# Reading a minibinder interface, substitution by substitution

The target is a putative pyridoxamine 5'-phosphate oxidase domain-containing protein from an Anaerolineaceae bacterium, and the sequence shown may be just one domain.

Target: MSQSLSNSSIQDSLKYINVETYRRSGDGVQTPVWFVSSGGVYFILTRGDSGKVKRLHHNQAMKVAPCKMDGEVIGDWFEAEGTFVESEESVKAIKGLFDEKYGPLSRITNLFSRLQRKKRVFIKVTPKKL

The site combines a largely hydrophobic helical face, running from the target's Pro104 to Gln116, with a polar patch containing its Arg23, Arg47, Lys52 and Arg55. The binder is an 88-residue helical miniprotein.

Starting binder: SDELLKLLEGKSELSKKIIREIKELSEKMGFFYAKFVVMKKLEDKDLEGLSDDEFYQKVYDALVEHKKNPLSDKEKEEYKKKYLKENE

Folding the sequences together gives this model.
Amino acid sequence: MSQSLSNSSIQDSLKYINVETYRRSGDGVQTPVWFVSSGGVYFILTRGDSGKVKRLHHNQAMKVAPCKMDGEVIGDWFEAEGTFVESEESVKAIKGLFDEKYGPLSRITNLFSRLQRKKRVFIKVTPKKL
Amino acid sequence: SDELLKLLEGKSELSKKIIREIKELSEKMGFFYAKFVVMKKLEDKDLEGLSDDEFYQKVYDALVEHKKNPLSDKEKEEYKKKYLKENE
Repeated sequence: MSQSLSNSSIQDSLKYINVETYRRSGDGVQTPVWFVSSGGVYFILTRGDSGKVKRLHHNQAMKVAPCKMDGEVIGDWFEAEGTFVESEESVKAIKGLFDEKYGPLSRITNLFSRLQRKKRVFIKVTPKKL
Repeated sequence: SDELLKLLEGKSELSKKIIREIKELSEKMGFFYAKFVVMKKLEDKDLEGLSDDEFYQKVYDALVEHKKNPLSDKEKEEYKKKYLKENE
């Protein structure tokens, strides 16, 4: 099926994806986030103390869809797994992709992240095969 | 991408001013409100092509401008919606 894997392919020109992560109860929480794509996977950036990070530590399953800034979904959902990017080399490379894609505004978020002295984390979003 | 933290940790008077303004606003309204203020007052065009010093001056000016012209009630509600989602 030539197009089934293409449903997990979100164009990098889009600004947001909606990610659904799960509470211990199984309830899903949907949040729109910035993303970059590279090598068939996606990366999202979030605060280390966010709810989605807590949920992904508990359960790395997630669903993903392209969306507008307010979270309105504009394409198909697909299943994925979220894992944390830990090496400094990978973090630096992925941060560069975010800086390139989101331009000068990423400088503001970078500044506040450093001032908070709490790290932002990158999550590698790996689409599941059908 | 010199470590911005080193620059802002008091190497210059401008970085000290920025840290002071952010701390003051954070104590009143929360840390993420200070970030939201700067994001609402600056656009890509305001930041394009700036040196590090010029960028920090823009951030400082936005924080000072907020003291004179605080965000509207509508903008504060937008902040509350975003902040609650991020902490959920």

All structures and outcomes here come from computation, not from measured binding. Each mutant adds two binder substitutions to the running best, initially the starting design, and is compared with it.

## The helical face and its margins

Do L14K and K35E weaken or strengthen predicted binding? The binder's Leu14 has no stable target contact, while its Lys35 lies against the target's Phe112.

Prediction: They strengthen it, and this mutant becomes the running best. Lys14 stays off the interface and Glu35 still meets Phe112. An acid may suit this arginine-rich site better than lysine, though either substitution could be responsible.

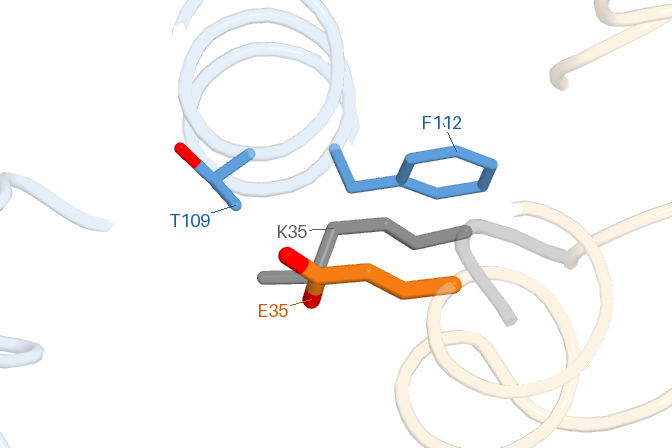
K35E beside the target's Thr109 and Phe112, with the old side chain gray, the new one orange and target residues blue. In every panel, a dashed line is a polar contact in that particular model; the description keeps to bonds found in a majority of the models.

True or false: F31R with F55Y would boost predicted affinity. The binder's Phe31 rests on the target's Leu115 and Gln116, and its Phe55 on the target's Arg107 and Ile108.

Prediction: False; affinity goes down. Arg31 hydrogen-bonds to Gln116 through its own backbone but leaves Leu115. Tyr55 hydrogen-bonds to the target's backbone at Pro104 and Ile108. These bonds apparently fail to offset the pair's cost, whose source is unclear.

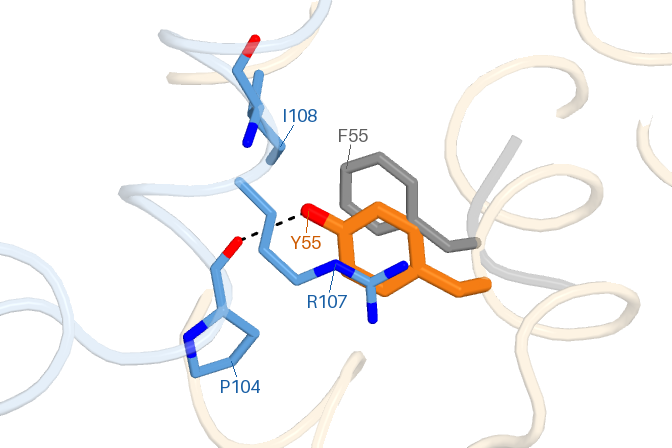
F55Y with the target's Pro104, Arg107 and Ile108.

Is predicted binding better after E3Q and S26E, or not? The binder's Glu3 touches the target's Arg117 and can pair with its Arg114, while the binder's Ser26 grazes the target's Phe112.

Prediction: It is worse. Gln3 hydrogen-bonds to the backbone of Arg117, and Glu26 reaches Phe112 and hydrogen-bonds to the target's Gln116. Removing an acid near arginines, or placing one against a hydrophobic ring, may outweigh those gains.

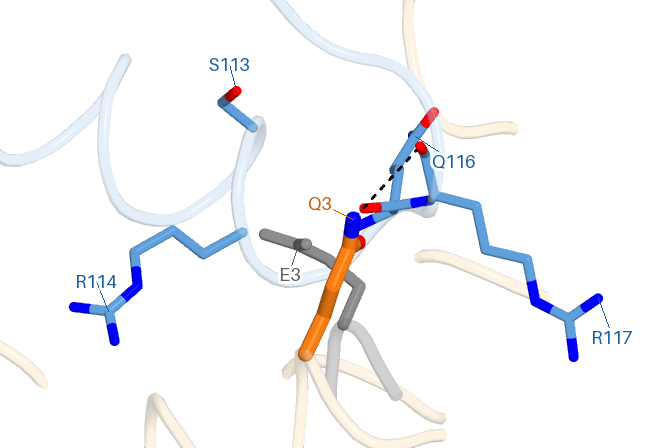
E3Q near the target's Arg114 and Arg117.

Do L7R and E35W leave predicted affinity intact? The binder's Leu7 lies on the target's Arg114 and Leu115, and its Glu35 on the target's Phe112.

Prediction: No, affinity drops. Trp35 keeps Phe112 and adds a hydrogen bond to the target's Thr109, but Arg7 leaves Leu115 and sits close to Arg114. Repulsion between the arginines is a plausible cause, as is losing the acid at 35.

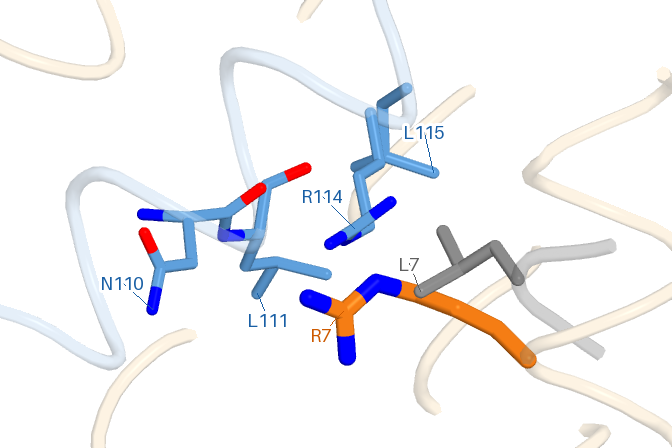
L7R near the target's Leu111, Arg114 and Leu115.

Suppose A34S and F55Y were introduced. What would happen to predicted binding? The binder's Ala34 touches the target's Phe112, and its Phe55 the target's Arg107 and Ile108.

Prediction: Probably little change, so the running best stays. Ser34 keeps its contact, and Tyr55 makes the same hydrogen bonds as before. Tyrosine seems tolerated, which points toward F31R as the earlier liability.

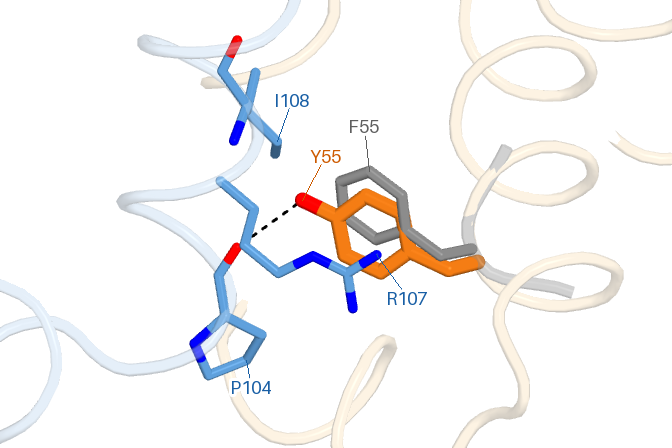
F55Y alongside the target's Pro104, Arg107 and Ile108.

Do E35S and Y56H weaken or strengthen predicted binding? The binder's Glu35 meets the target's Phe112, and its Tyr56 the target's Leu111.

Prediction: They weaken it. His56 still touches Leu111, but Ser35 only skims the target's Ile108, Thr109 and Phe112. Serine lacks both glutamate's reach and its charge, and the smaller, more polar histidine may also contribute.

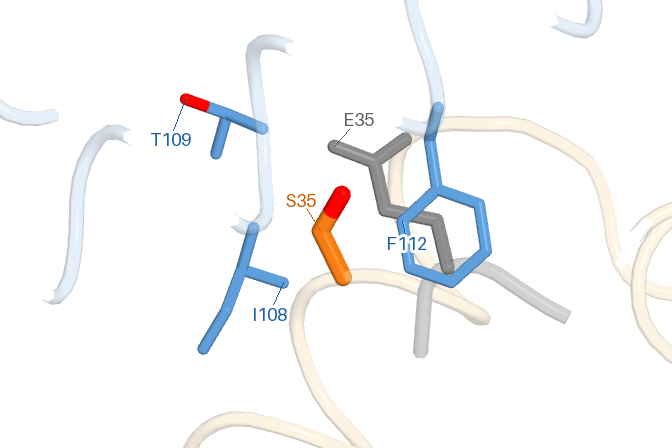
E35S facing the target's Ile108, Thr109 and Phe112.

## The binder's tail and central helices

True or false: E35P with E86V would boost predicted affinity. The binder's Glu35 sits against the target's Phe112. Its Glu86 forms a salt bridge with the target's Lys52 and a backbone hydrogen bond with the target's Gly51.

Prediction: False; affinity falls sharply. Pro35 still touches Phe112, while Val86 loses both polar links. Proline also tends to disrupt helices, so straining the binder's helix 3 may compound the loss.

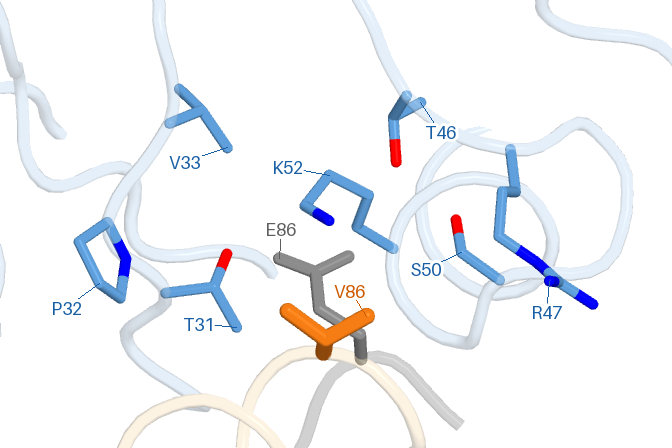
E86V near the target's Thr31, Ser50 and Lys52.

Is predicted binding better after L42M and E86D, or not? The binder's Leu42 brushes the target's Leu105 and Ile108, and its Glu86 bonds to the target's Gly51 and Lys52.

Prediction: Not better; about the same. Met42 settles on Ile108, and Asp86 forms salt bridges with both Lys52 and the target's Arg55. The binder's Asn87, however, loses a hydrogen bond to the target's Arg47. A shorter acid appears adequate.

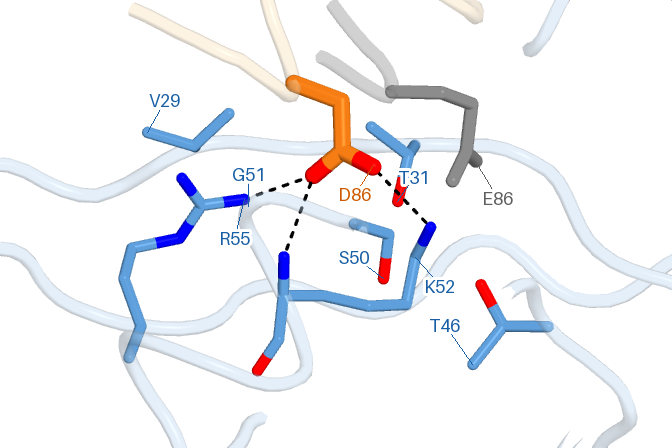
E86D with the target's Gly51, Lys52 and Arg55.

Do A34N and V59W leave predicted affinity intact? The binder's Ala34 and Val59 both touch the target's Phe112.

Prediction: No, affinity drops steeply. Asn34 keeps its contact and Trp59 spreads over the target's Ile108, Leu111 and Phe112, but the binder's Val38, Asp44 and Leu47 each lose a contact. The large ring may be wedging its neighbours away, though asparagine, a poor helix former, could share the blame.

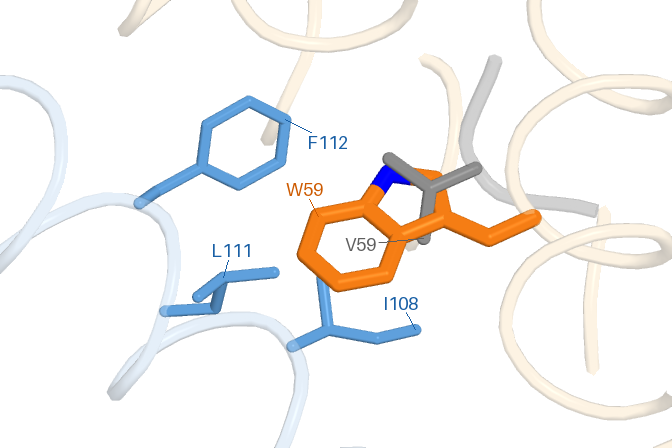
V59W against the target's Ile108, Leu111 and Phe112.

Suppose F31K and E65D were introduced. What would happen to predicted binding? The binder's Phe31 lies on the target's Leu115 and Gln116, while its Glu65 has no lasting target contact.

Prediction: Probably little change. Lys31 keeps only Gln116, which also gains a hydrogen bond from the binder's Glu35, and Asp65 stays clear. The ring at 31 seems dispensable, and the contacts do not explain why the arginine mutant fares worse.

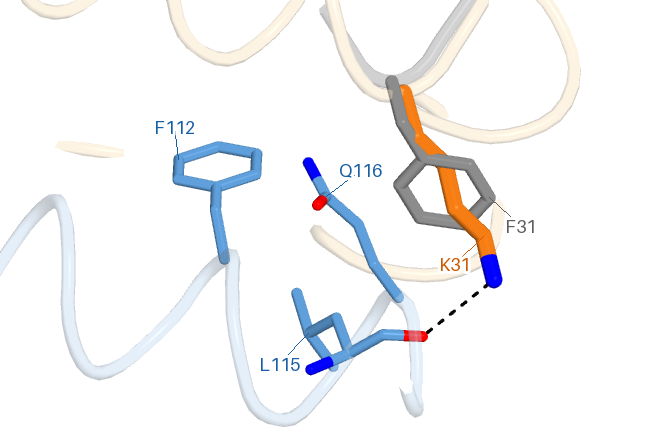
F31K near the target's Leu115 and Gln116.

## The loop after helix 3 and the flanking contacts

Do F32D and L47F weaken or strengthen predicted binding? The binder's Phe32 lies against the target's Arg47, and its Leu47 against the target's Pro104 and Ile108.

Prediction: They strengthen it, and this mutant becomes the running best, retaining L14K and K35E. Asp32 forms a salt bridge with Arg47, while Phe47 keeps both of leucine's partners. Charge pairing and fuller hydrophobic cover are both plausible benefits, and neither is tested alone.

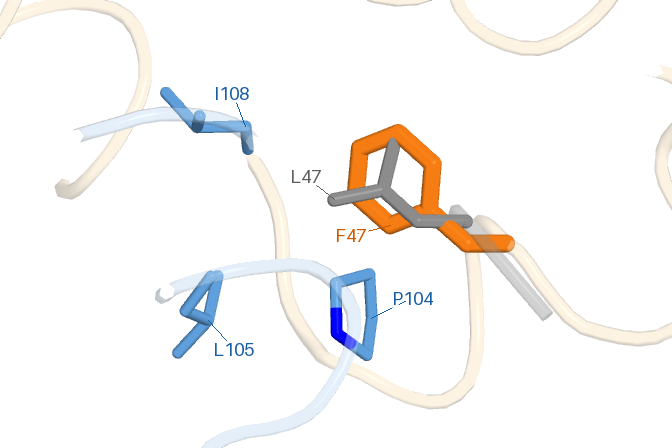
L47F beside the target's Pro104, Leu105 and Ile108.

True or false: I22V with L42K would boost predicted affinity. The binder's Ile22 lightly touches the target's Leu111, Phe112 and Leu115, and its Leu42 grazes the target's Leu105.

Prediction: False; affinity goes down. Val22 no longer reaches Leu111, and Lys42 makes no stable contact. Such light contacts explain little, but both original residues may support the binder's own hydrophobic packing.

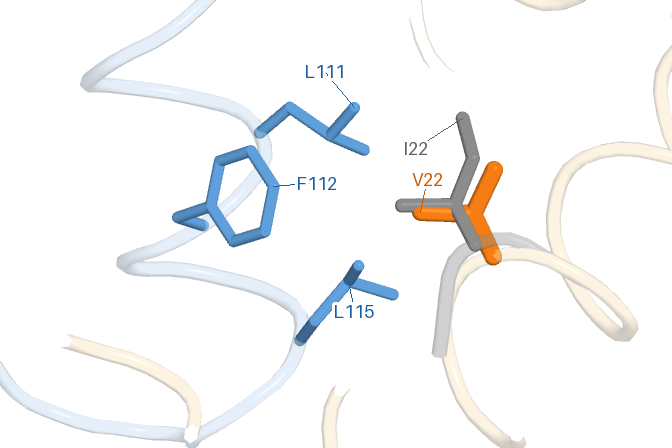
I22V opposite the target's Leu111, Phe112 and Leu115.

Is predicted binding better after I19L and E88L, or not? The binder's Ile19 skims the target's Leu115. Its Glu88 pairs with the target's Arg23 and hydrogen-bonds through its backbone to the target's Arg55.

Prediction: It is worse. Leu19 remains marginal, while Leu88 keeps the backbone bond but trades the salt bridge for contact with the target's Val29. The lost charge is the likelier cause.

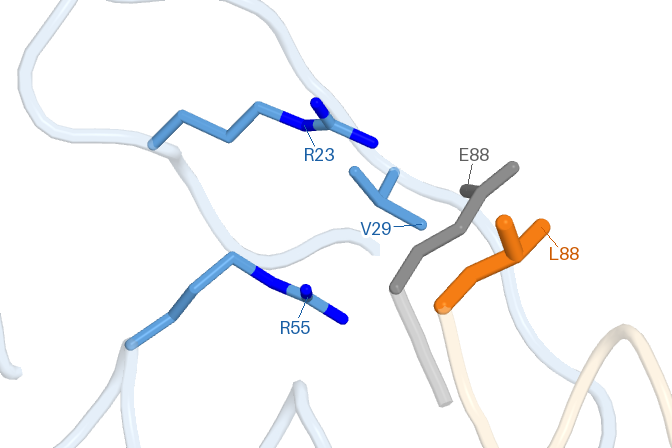
E88L among the target's Arg23, Val29 and Arg55.

Do I19V and D44M leave predicted affinity intact? The binder's Ile19 just reaches the target's Leu115, and its Asp44 rests on the target's Pro104 and Leu105.

Prediction: Yes, affinity is essentially intact. Val19 stays at the fringe, and Met44 lies on the target's Tyr102 and Leu105. Asp44 has no salt bridge to lose, which may be why its charge seems optional.

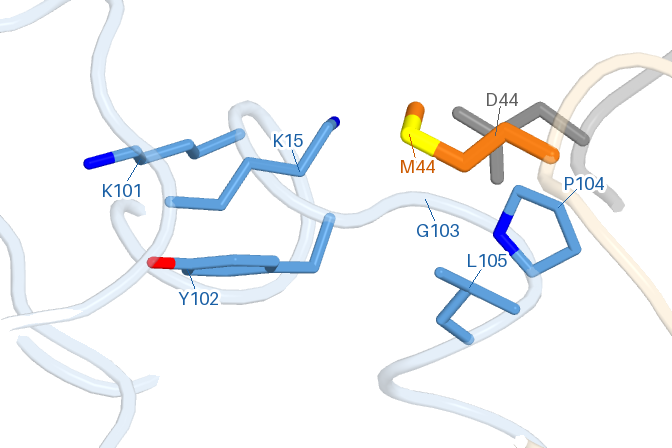
D44M near the target's Tyr102, Pro104 and Leu105.

Suppose M39F and D44E were introduced. What would happen to predicted binding? The binder's Met39 touches the target's Trp34, Leu105 and Ile108, and its Asp44 the target's Pro104 and Leu105.

Prediction: Probably little change. Both new residues keep the same partners. Each preserves the original chemistry, hydrophobic or acidic, and the extra size seems to add nothing.

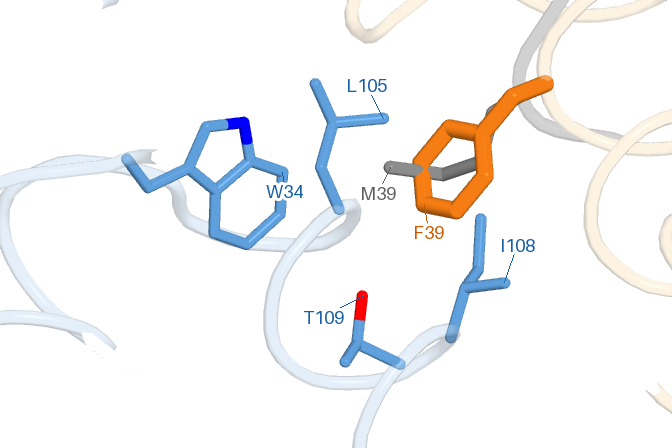
M39F against the target's Trp34, Leu105 and Ile108.

## The polar patch and the hydrophobic rim

Do E78R and E88V weaken or strengthen predicted binding? The binder's Glu78 brushes the target's Met69, and its Glu88 bonds to the target's Arg23 and Arg55.

Prediction: They weaken it. Arg78 gains a salt bridge with the target's Asp70, but Val88 loses the one with Arg23. Both mutants lacking Glu88 fare worse, suggesting that this acid matters.

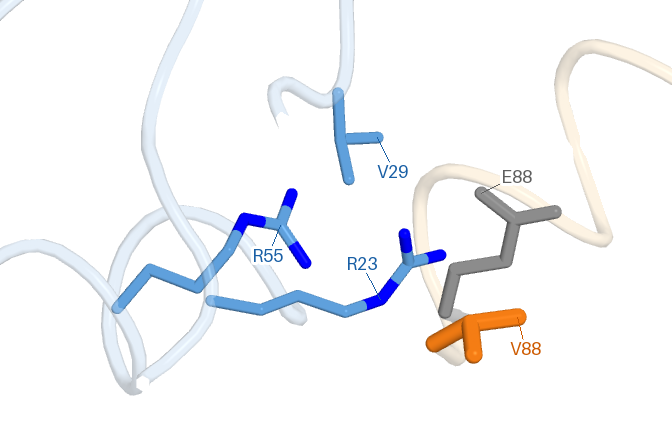
E88V near the target's Arg23, Val29 and Arg55.

True or false: F55W with E86S would boost predicted affinity. The binder's Phe55 lies on the target's Arg107 and Ile108, and its Glu86 bonds to the target's Gly51 and Lys52.

Prediction: False; affinity goes down. Trp55 extends to the target's Leu111, but Ser86 loses both bonds, and the binder's Lys85 lets go of the target's Gln30 and Thr31. As with valine, removing the acid probably loosens the tail, though tryptophan's bulk may also count.

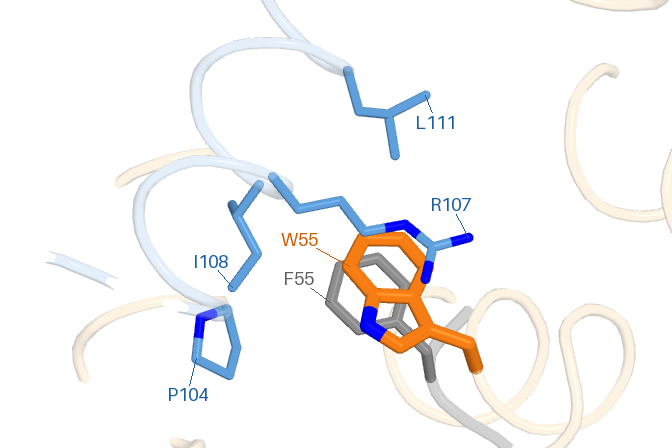
F55W with the target's Arg107, Ile108 and Leu111.

Is predicted binding better after A34F and E86D, or not? The binder's Ala34 touches the target's Phe112, and its Glu86 bonds to the target's Gly51 and Lys52.

Prediction: Not better; roughly unchanged. Phe34 stays on Phe112. Asp86 again pairs with Lys52 and the target's Arg55, while the binder's Glu88 loses the target's Arg23. The tail's new salt bridge may simply replace the lost one.

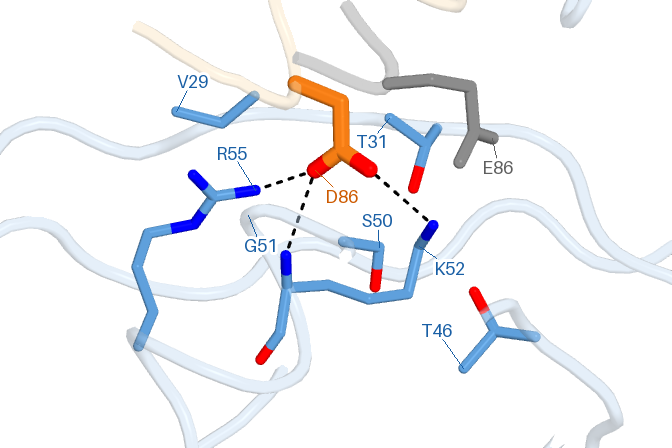
E86D among the target's Thr31, Lys52 and Arg55.

Do I19F and D44V leave predicted affinity intact? The binder's Ile19 grazes the target's Leu115, and its Asp44 touches the target's Pro104 and Leu105.

Prediction: No, affinity drops markedly. Val44 keeps both partners and Phe19 presses on the target's Leu111 and Leu115, but the binder's Leu7 loses Leu115. Crowding at 19, or a branched residue distorting the loop at 44, could be responsible. The contacts cannot settle it.

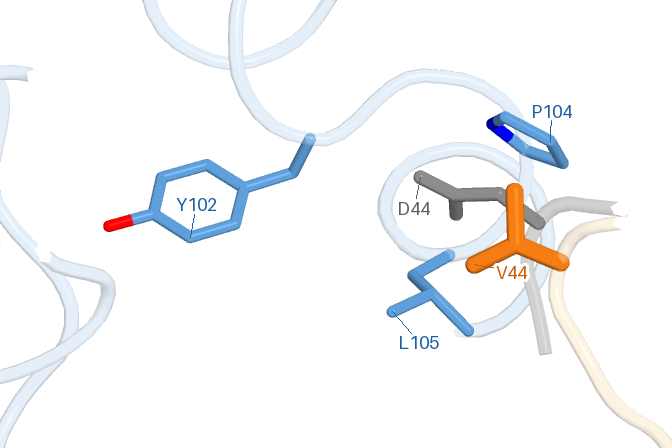
D44V near the target's Tyr102, Pro104 and Leu105.

## What this target wants

The best design carries L14K, K35E, F32D and L47F. It is predicted to bind far better than the start, with a confidently modelled interface.

Final binder: SDELLKLLEGKSEKSKKIIREIKELSEKMGFDYAEFVVMKKLEDKDFEGLSDDEFYQKVYDALVEHKKNPLSDKEKEEYKKKYLKENE

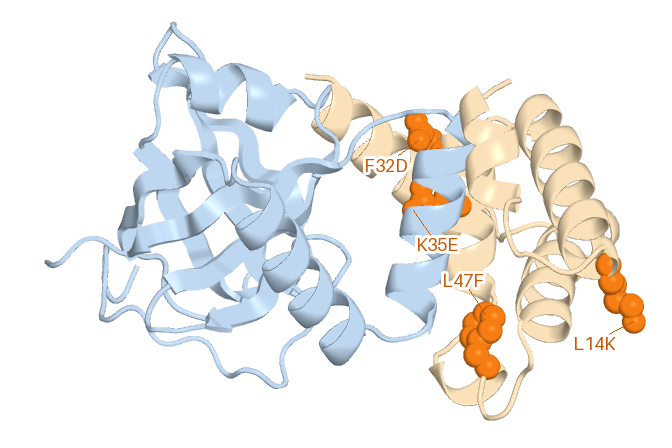
The whole final complex, with the target pale blue, the binder pale orange and side chains that differ from the start as orange spheres.

The predictions favor hydrophobic cover for the target's helical face, from Pro104 to Leu115. The binder supplies it through Leu7, Val38, Met39, Phe47, Phe55, Tyr56 and Val59. Phenylalanine at 39 and tyrosine at 55 appear tolerated, and positions 31, 34 and 44 accept some variety.

They also favor acids facing the target's basic residues: the binder's Asp32 with Arg47, Asp52 with Arg107, Glu86 (or aspartate) with Lys52, and Glu88 with Arg23. Glutamate is also the preferred residue at binder position 35, beside the target's Thr109 and Phe112.

The predictions argue against removing the binder's acids at 86 and 88, placing a positive charge beside the target's Arg114, putting proline in helix 3, or forcing large rings into binder positions 19 and 59. Extra contacts alone do not reliably improve predicted binding. Because every substitution comes paired with another, these preferences remain inferences.